Scientist: The target is a DUF2190 domain-containing protein from Corynebacterium, or possibly one domain of it: MSYQNRTYDRFAPADDMTVHAAAAVKGRHFVTFTGEETNGHAQVVPATAGAYPAGVAAYDAAKDNLVGLKRGNRVITVATAEKLAAGTTVEVGTDGIAIAHSTGVAVGTVYAAGDVEGTVLVALNV

The starting design is a 67-residue minibinder: GYYYYSLQHPEYAVQELLGLDYDEADKLGHEFLNYLLKKGKKVTPEQSFYENIDEFEEFYEEYKREQ

The two are predicted to dock like this:
């Protein structure tokens, strides 16, 4: 029996991460991993529309600040420019907002309207 | 280090120390990490929060004065 190709956790399992903003990011918006680290923290930038994101930034962060990254199975407030009905599947839109799923990667489902104007609660699968 | 109280998750120690709700602890915890960066400290996810407790006390006193 061979145990080759074993995997290991890079970080202890947890719901959230601390990440390095390689460019300014906005809270409630999707962000994308760059694939690089700074001082051991994964780097993120504003998300690429239609792509699979790293997660959602917990609040605004300037370039080179550390910020909380919300990811995994959760219901979280995400910015949107659309009126999205409960049950709508969403993808990452321009500037990292939630938009109705079409050609991009599906990243969650609308749970309800957000409690802040211009947001939606997304049951996230990232 | 003890991963639960690492700088990868500063919110956990802040919750324990201050009794804040999770999202408030998350915001304040990351404000503290950025305070350390502004002081020229190297901040890594493997470090313990409590190894930086003296700096946190200084940060928090300054934070309270600014509220």

Where does it sit?

Colleague: Across the target's strands carrying Met17, Thr18, His41 and Asp64 through Gly68, and the neighbouring loops carrying Arg10, Phe11, Asp15, Asp16, Asn39 and Tyr59. The binder meets them with its opening loop, its second helix and the loop after that helix. All the structures and outcomes here come from computer predictions of the interface, not from measurements.

Scientist: Take asparagine in place of Thr44, a binder loop residue resting on the target's Asn39. Does the binder become less sticky?

Colleague: Yes, it is predicted to be less sticky, so Thr44 stays. The mutant has no reliable pose to read contacts from. Threonine's branched side chain may help hold the loop's shape.

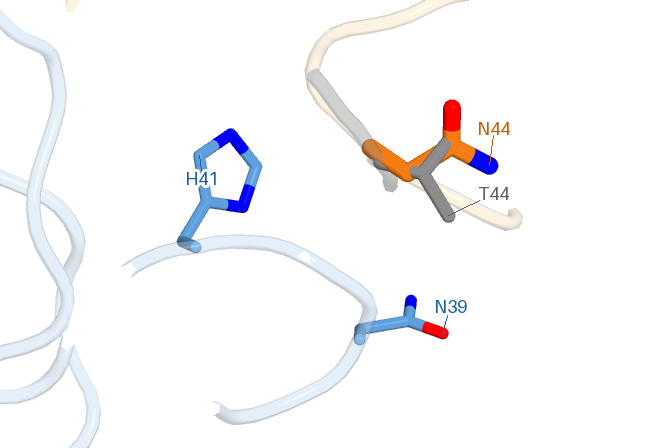
Asparagine in place of Thr44 near the target's Asn39 and His41, with the old side chain gray, the new one orange and target residues blue. Each close-up shows one of several predicted models, with close polar atoms joined by dashes; the text follows the consensus of the predictions, so the two can differ.

Scientist: His30, on the second helix, hydrogen-bonds to the target's Thr18 and Tyr59 and packs against them and Leu66, Val67 and Gly68. Would I regret ordering glutamine there?

Colleague: Probably; predicted binding gets much worse, and the binder cannot be placed with confidence. Glutamine can hydrogen-bond, but a flexible chain likely fills this spot less well than a flat ring.

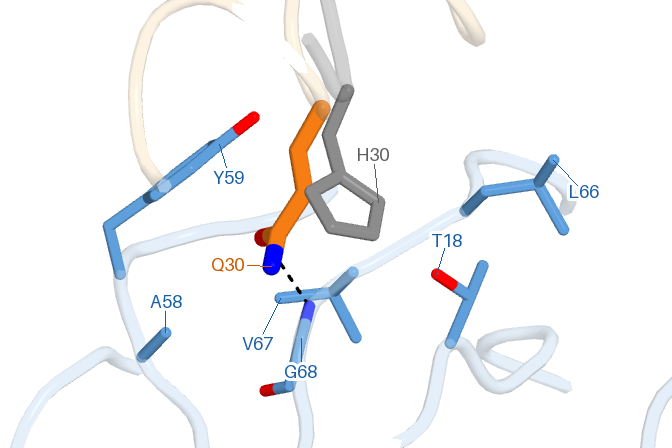
Glutamine in place of His30, with the target's Thr18, Tyr59 and Leu66 through Gly68.

Scientist: Asn34, a turn along, lies against the target's Asn65 and Leu66 and hydrogen-bonds to the Leu66 backbone. What is the expected affinity change with leucine?

Colleague: A large decrease, with no dependable pose. Leucine is similar in size, but its side chain cannot hydrogen-bond, which probably leaves that target backbone without a partner.

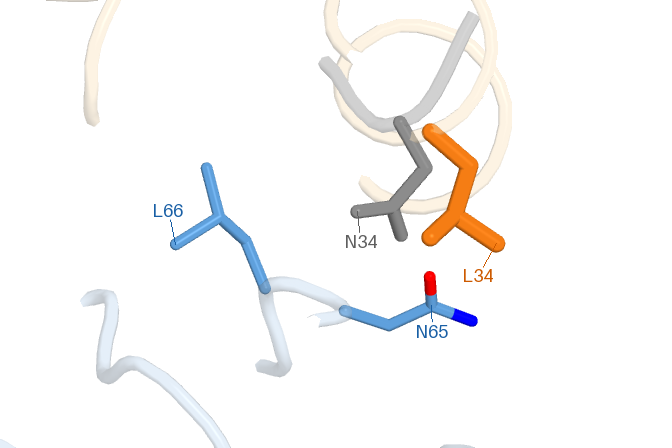
Leucine in place of Asn34, laid onto the earlier design's pose beside the target's Asn65 and Leu66.

Scientist: Leu7, in the opening loop, only grazes the target's Thr18 and His41. Does glutamine in its place damage the interface?

Colleague: Yes, binding likely suffers. Gln7 makes a hydrogen bond from its backbone to the target's Thr18, but the binder's Val43 and Thr44 lose their packing on the target's Leu66 and Asn39. That suggests leucine helps position other parts of the binder.

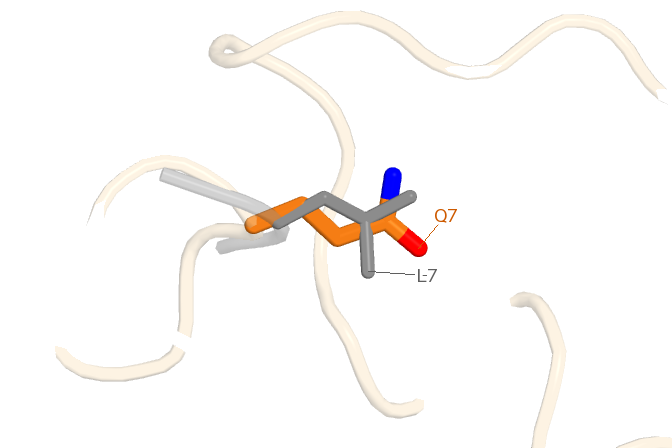
Glutamine in place of Leu7, with no target residue near enough to draw.

Scientist: Next door, Gln8 packs on the target's Met17 and Thr18, and hydrogen-bonds to Thr18 through both backbone and side chain. Does asparagine cost us anything?

Colleague: No, it brings a large predicted gain, and this mutant becomes the running best. Asn8 packs on the target's Phe11 and Met17 and pairs backbone to backbone with Thr18. The binder's Tyr12 also gains packing on the target's Ala14 and hydrogen bonds to Asp15. Being one carbon shorter may let the loop settle against the strand and bring Tyr12 within reach.

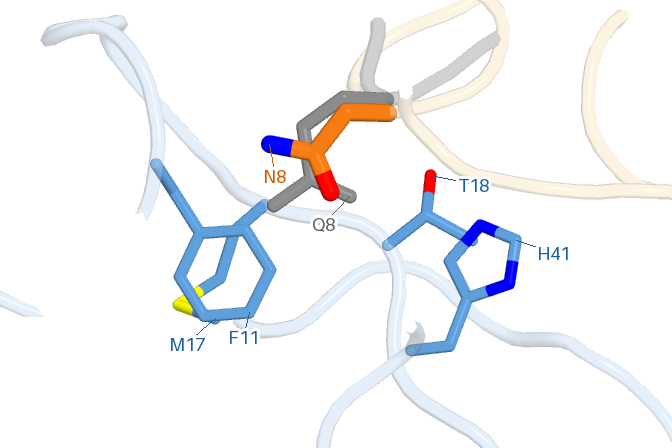
Asparagine in place of Gln8, with the target's Phe11, Met17, Thr18 and His41.

Scientist: With proline in place of that Asn8, where the binder pairs with the target's Thr18, is the running best less sticky?

Colleague: Yes, far less in the prediction, and the pose becomes uncertain. Proline has no backbone NH to donate and restricts the chain's angles, both likely obstacles to pairing with a strand.

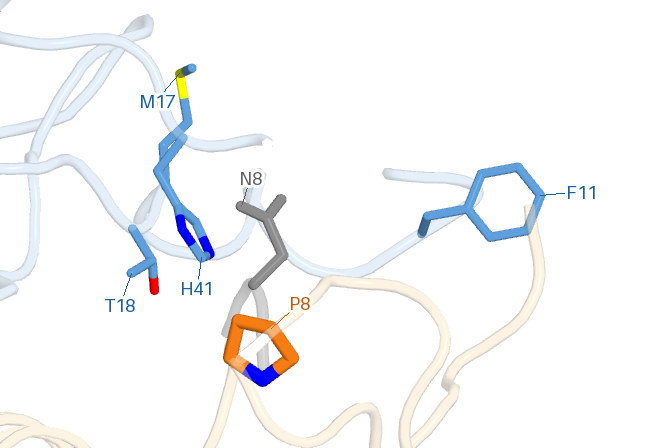
Proline in place of Asn8, with the target's Phe11, Met17, Thr18 and His41.

Scientist: Back to Asn34 and its hydrogen bond to the target's Leu66 backbone. Is threonine there, with Asn8 kept, something I'd regret?

Colleague: Probably; computed binding falls steeply, and no trustworthy pose emerges. Threonine is polar, but shorter and less comfortable in a helix. Together with the leucine result, this suggests the position needs asparagine's particular reach and amide group.

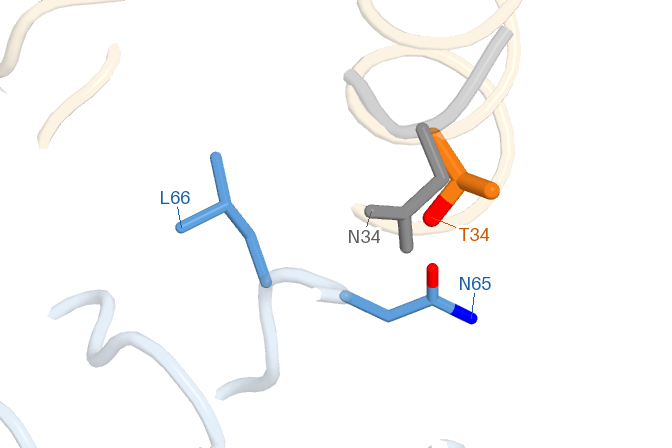
Threonine in place of Asn34, beside the target's Asn65 and Leu66.

Scientist: Pro45, in the loop after the second helix, nestles against the target's Phe11, Gly40 and His41. What affinity change is expected from tyrosine?

Colleague: A large decrease. The binder has no settled placement, so the reason is a guess, but a big aromatic ring probably lacks room where the loop runs so close to the target.

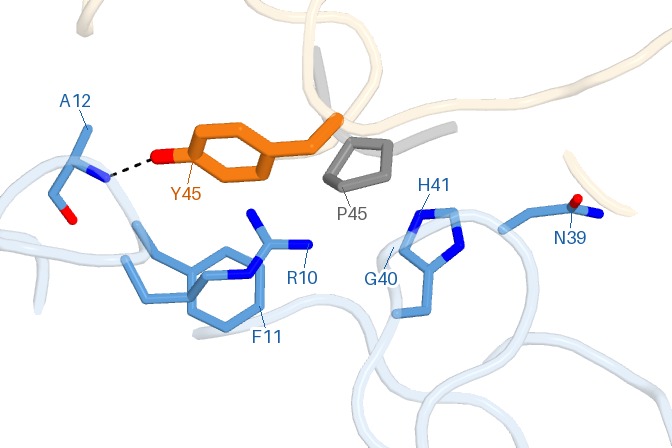
Tyrosine in place of Pro45, among the target's Arg10 through Ala12 and Asn39 through His41.

Scientist: Glu11, on the first helix, sits near the target's Asp16, negative beside negative. Does lysine in its place harm the interface?

Colleague: Yes, binding likely suffers. Lys11 does form salt bridges with the target's Asp15 and Asp16, but the binder's Tyr12 stops packing on the target's Ala14. Exposed salt bridges often add little because water competes for the charges, and these may not repay the disturbance next door.

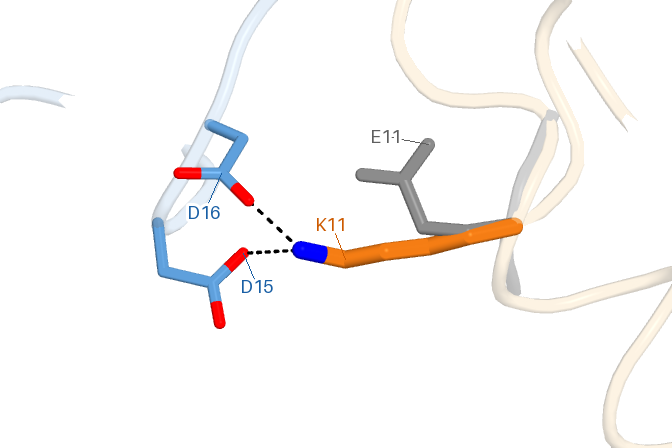
Lysine in place of Glu11, with the target's Asp15 and Asp16.

Scientist: Pro10, on the same helix, just brushes the target's Thr18. Does glutamine there cost any binding?

Colleague: Yes, a great deal is predicted to be lost, and the pose is unreliable. So faint a contact doesn't explain that. Proline often suits the start of a helix, and its rigidity may hold the adjoining loop in shape.

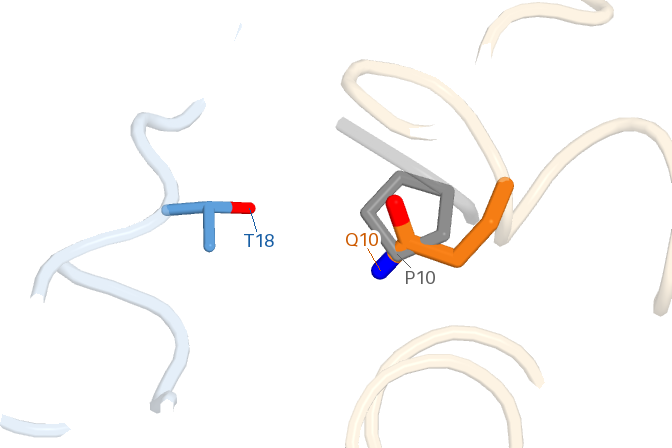
Glutamine in place of Pro10, near the target's Thr18.

Scientist: What about lysine in place of Asn8, which packs on the target's Phe11 and Met17 and pairs with Thr18? Less sticky?

Colleague: Yes, much less, as modelled. Lys8 keeps the target's Phe11 and a hydrogen bond to Thr18, but loses Met17 and the backbone pairing. The binder's Tyr12 also lets go of the target's Ala14 and the Asp15 backbone. Like the original glutamine, lysine may be too long for the loop to seat closely.

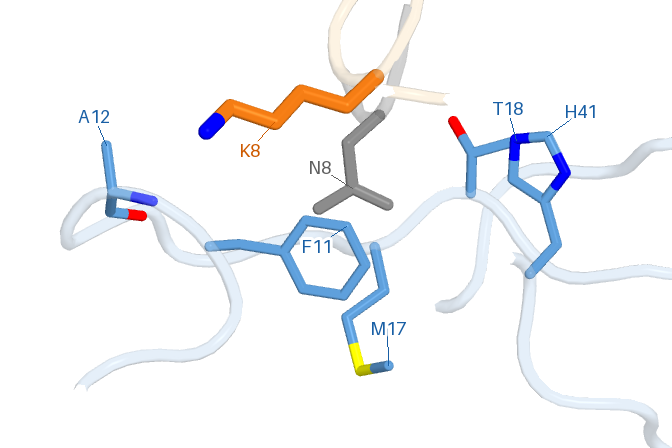
Lysine in place of Asn8, with the target's Phe11, Ala12, Met17, Thr18 and His41.

Scientist: In the running best, the backbone of Leu7 hydrogen-bonds to the target's His41. Would I regret glutamine in place of Leu7 in this setting?

Colleague: Probably; predicted binding is much worse, with no credible pose. The replacement is unfavorable alongside either Gln8 or Asn8. Since the bond to the target uses the backbone, leucine's hydrophobic side chain may matter mainly for supporting the loop.

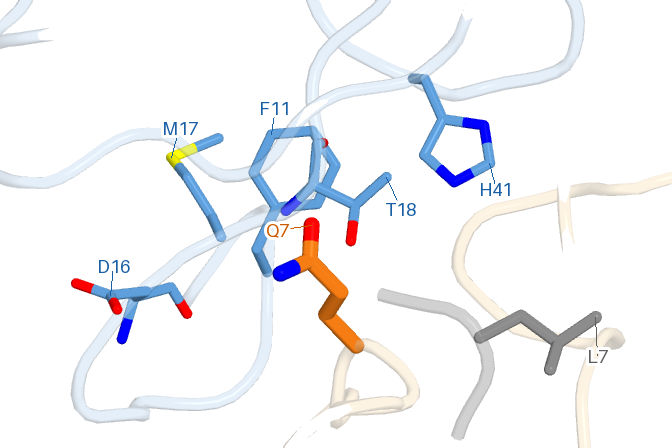
Glutamine in place of Leu7, laid onto the earlier design's pose near the target's Phe11, Asp16, Met17, Thr18 and His41.

Scientist: Tyr12 packs on the target's Ala14 and hydrogen-bonds to both the side chain and backbone of Asp15. What is the expected affinity change with arginine?

Colleague: A large decrease. Arg12 hardly reaches the target's Asp15 despite the opposite charge. Tyrosine likely fits because it combines a packing surface with a rigidly placed hydroxyl, which a flexible cation doesn't reproduce.

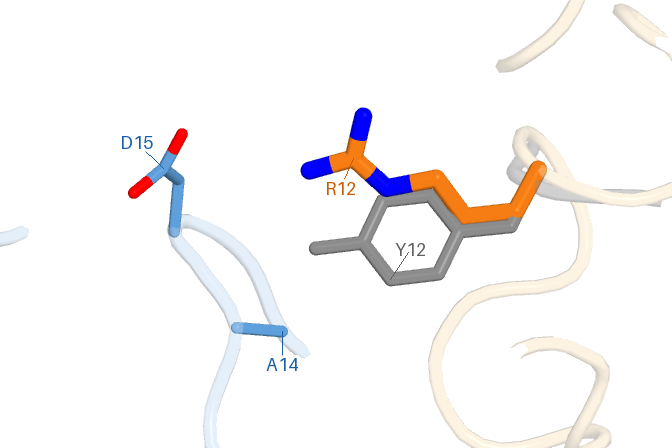
Arginine in place of Tyr12, with the target's Ala14 and Asp15.

Scientist: And does tyrosine in place of Glu11, the acid near the target's Asp16, damage the interface?

Colleague: Yes, binding likely suffers badly. Tyr11 packs on the target's Asp16 and hydrogen-bonds to its backbone, while the binder's Tyr12 loses its bond to the Asp15 backbone. Both replacements at this position gain contacts and cost Tyr12 something, so its placement may matter more than relieving the repulsion.

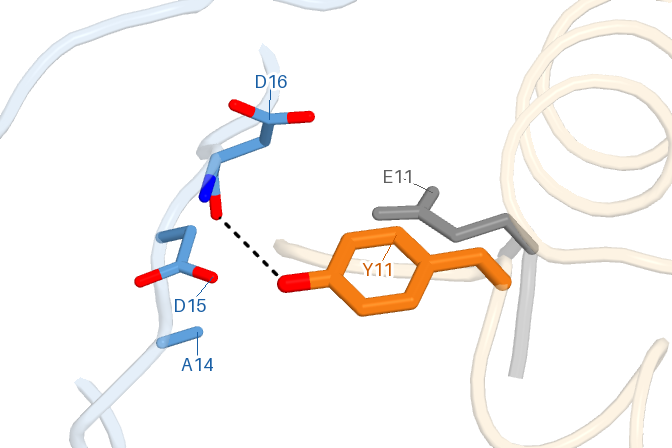
Tyrosine in place of Glu11, with the target's Ala14, Asp15 and Asp16.

Scientist: Leu33, on the second helix, packs against the target's Leu66. Does glutamine cost us anything there?

Colleague: Yes, the predicted loss is large, and the binder's position is no longer clear. Two leucines shield each other from water, whereas an amide would probably be left against a greasy surface with nothing to bond to.

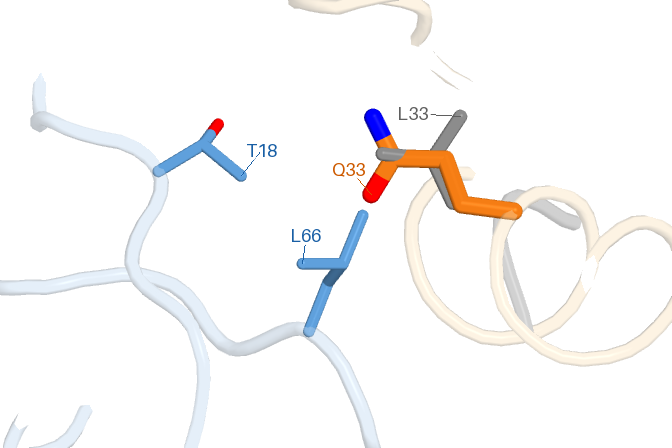
Glutamine in place of Leu33, with the target's Thr18 and Leu66.

Scientist: His30 now hydrogen-bonds to the target's Thr18 and packs on Thr18, Val67 and Gly68. With asparagine in its place, is the binder less sticky?

Colleague: Yes, it is computed to be less sticky. Asn30 keeps the target's Thr18 and Val67 but loses Gly68, and the binder's Val43 comes off the target's Leu66. Neither amide tried here matches histidine, which suggests the ring's packing counts as well as the hydrogen bond.

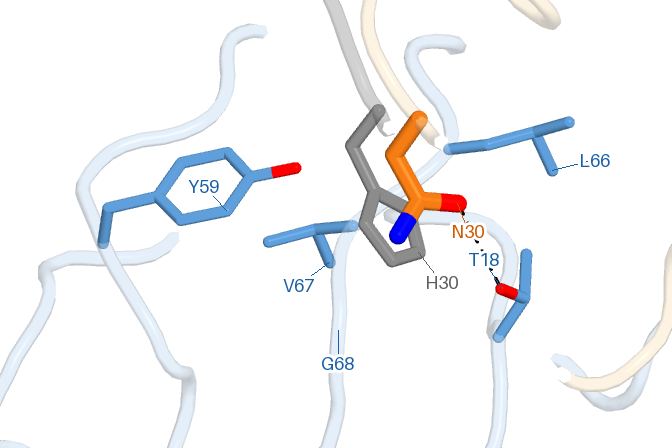
Asparagine in place of His30, with the target's Thr18, Tyr59 and Leu66 through Gly68.

Scientist: Glu46, a loop residue, forms a salt bridge with the target's Arg10. Is aspartate in its place an order I'd regret?

Colleague: Not really; predicted binding is about the same, and the running best keeps Glu46. The shorter Asp46 has no stable contact with the target, so that salt bridge seems to contribute little.

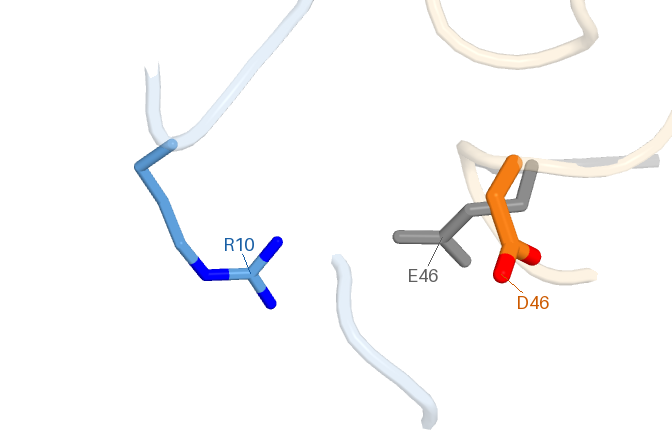
Aspartate in place of Glu46, near the target's Arg10.

Scientist: Leu37, on the second helix, also leans on the target's Leu66. What is the expected affinity change with arginine?

Colleague: None to speak of, so Leu37 stays. Arg37 still packs on the target's Leu66 and adds hydrogen bonds to His20 and the Asp64 backbone. Its carbon stem probably stands in for leucine, while the new bonds may only offset the cost of shedding water and fixing a flexible chain.

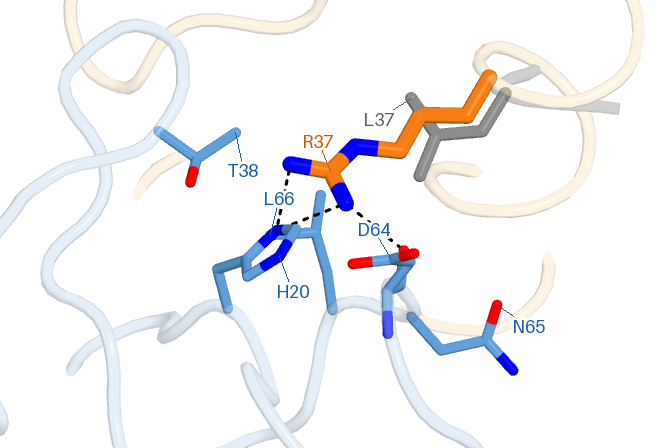
Arginine in place of Leu37, with the target's His20, Thr38 and Asp64 through Leu66.

Scientist: Consider alanine in place of Pro45, which rests on the target's Phe11, Gly40 and His41. Does that damage the interface?

Colleague: No, it likely benefits binding, and this mutant becomes the running best. Ala45 gives up the target's Phe11 but keeps Gly40 and His41, and forms a backbone-to-backbone hydrogen bond with Asn39. Alanine has the NH that proline lacks and, unlike tyrosine, is probably small enough to bring it close.

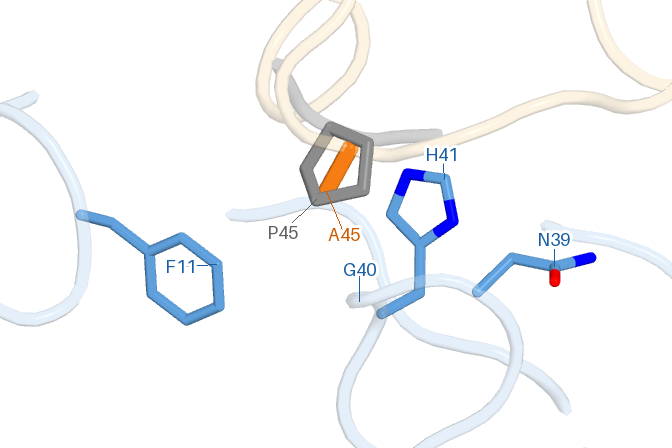
Alanine in place of Pro45, with the target's Phe11, Asn39, Gly40 and His41.

Scientist: Which design comes out best overall?

Colleague: The one with asparagine in place of Gln8 and alanine in place of Pro45. It is predicted to bind far better than the starting design, with a confidently modelled interface: GYYYYSLNHPEYAVQELLGLDYDEADKLGHEFLNYLLKKGKKVTAEQSFYENIDEFEEFYEEYKREQ

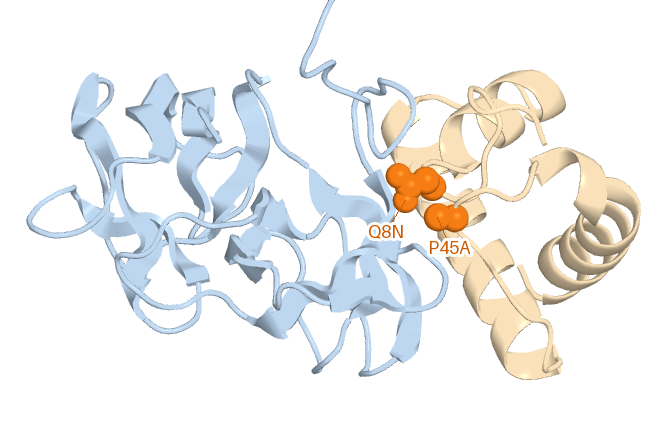
The whole final complex, with the target pale blue, the binder pale orange and the side chains changed from the start as orange spheres.

Scientist: So what does this target want from a binder?

Colleague: The predictions favor close backbone pairing in both loops, with compact side chains: the binder's Asn8 at the target's Thr18, and Ala45 at the target's Asn39. On the second helix they favor His30's ring against the target's Thr18, Val67 and Gly68, Asn34's amide on the Leu66 backbone, and hydrophobic Leu33 against Leu66. Tyr12 supplies a ring and hydroxyl for the target's Ala14 and Asp15. The binder's Leu7, Pro10 and Thr44 are worth keeping, possibly for loop shape, while positions 37 and 46 tolerate arginine and aspartate respectively.

They disfavor proline or long side chains at binder positions 8 and 45, glutamine at 33, and lysine or tyrosine at 11 reaching for the target's acidic loop. An added contact is no predicted gain in itself, especially when existing ones slip.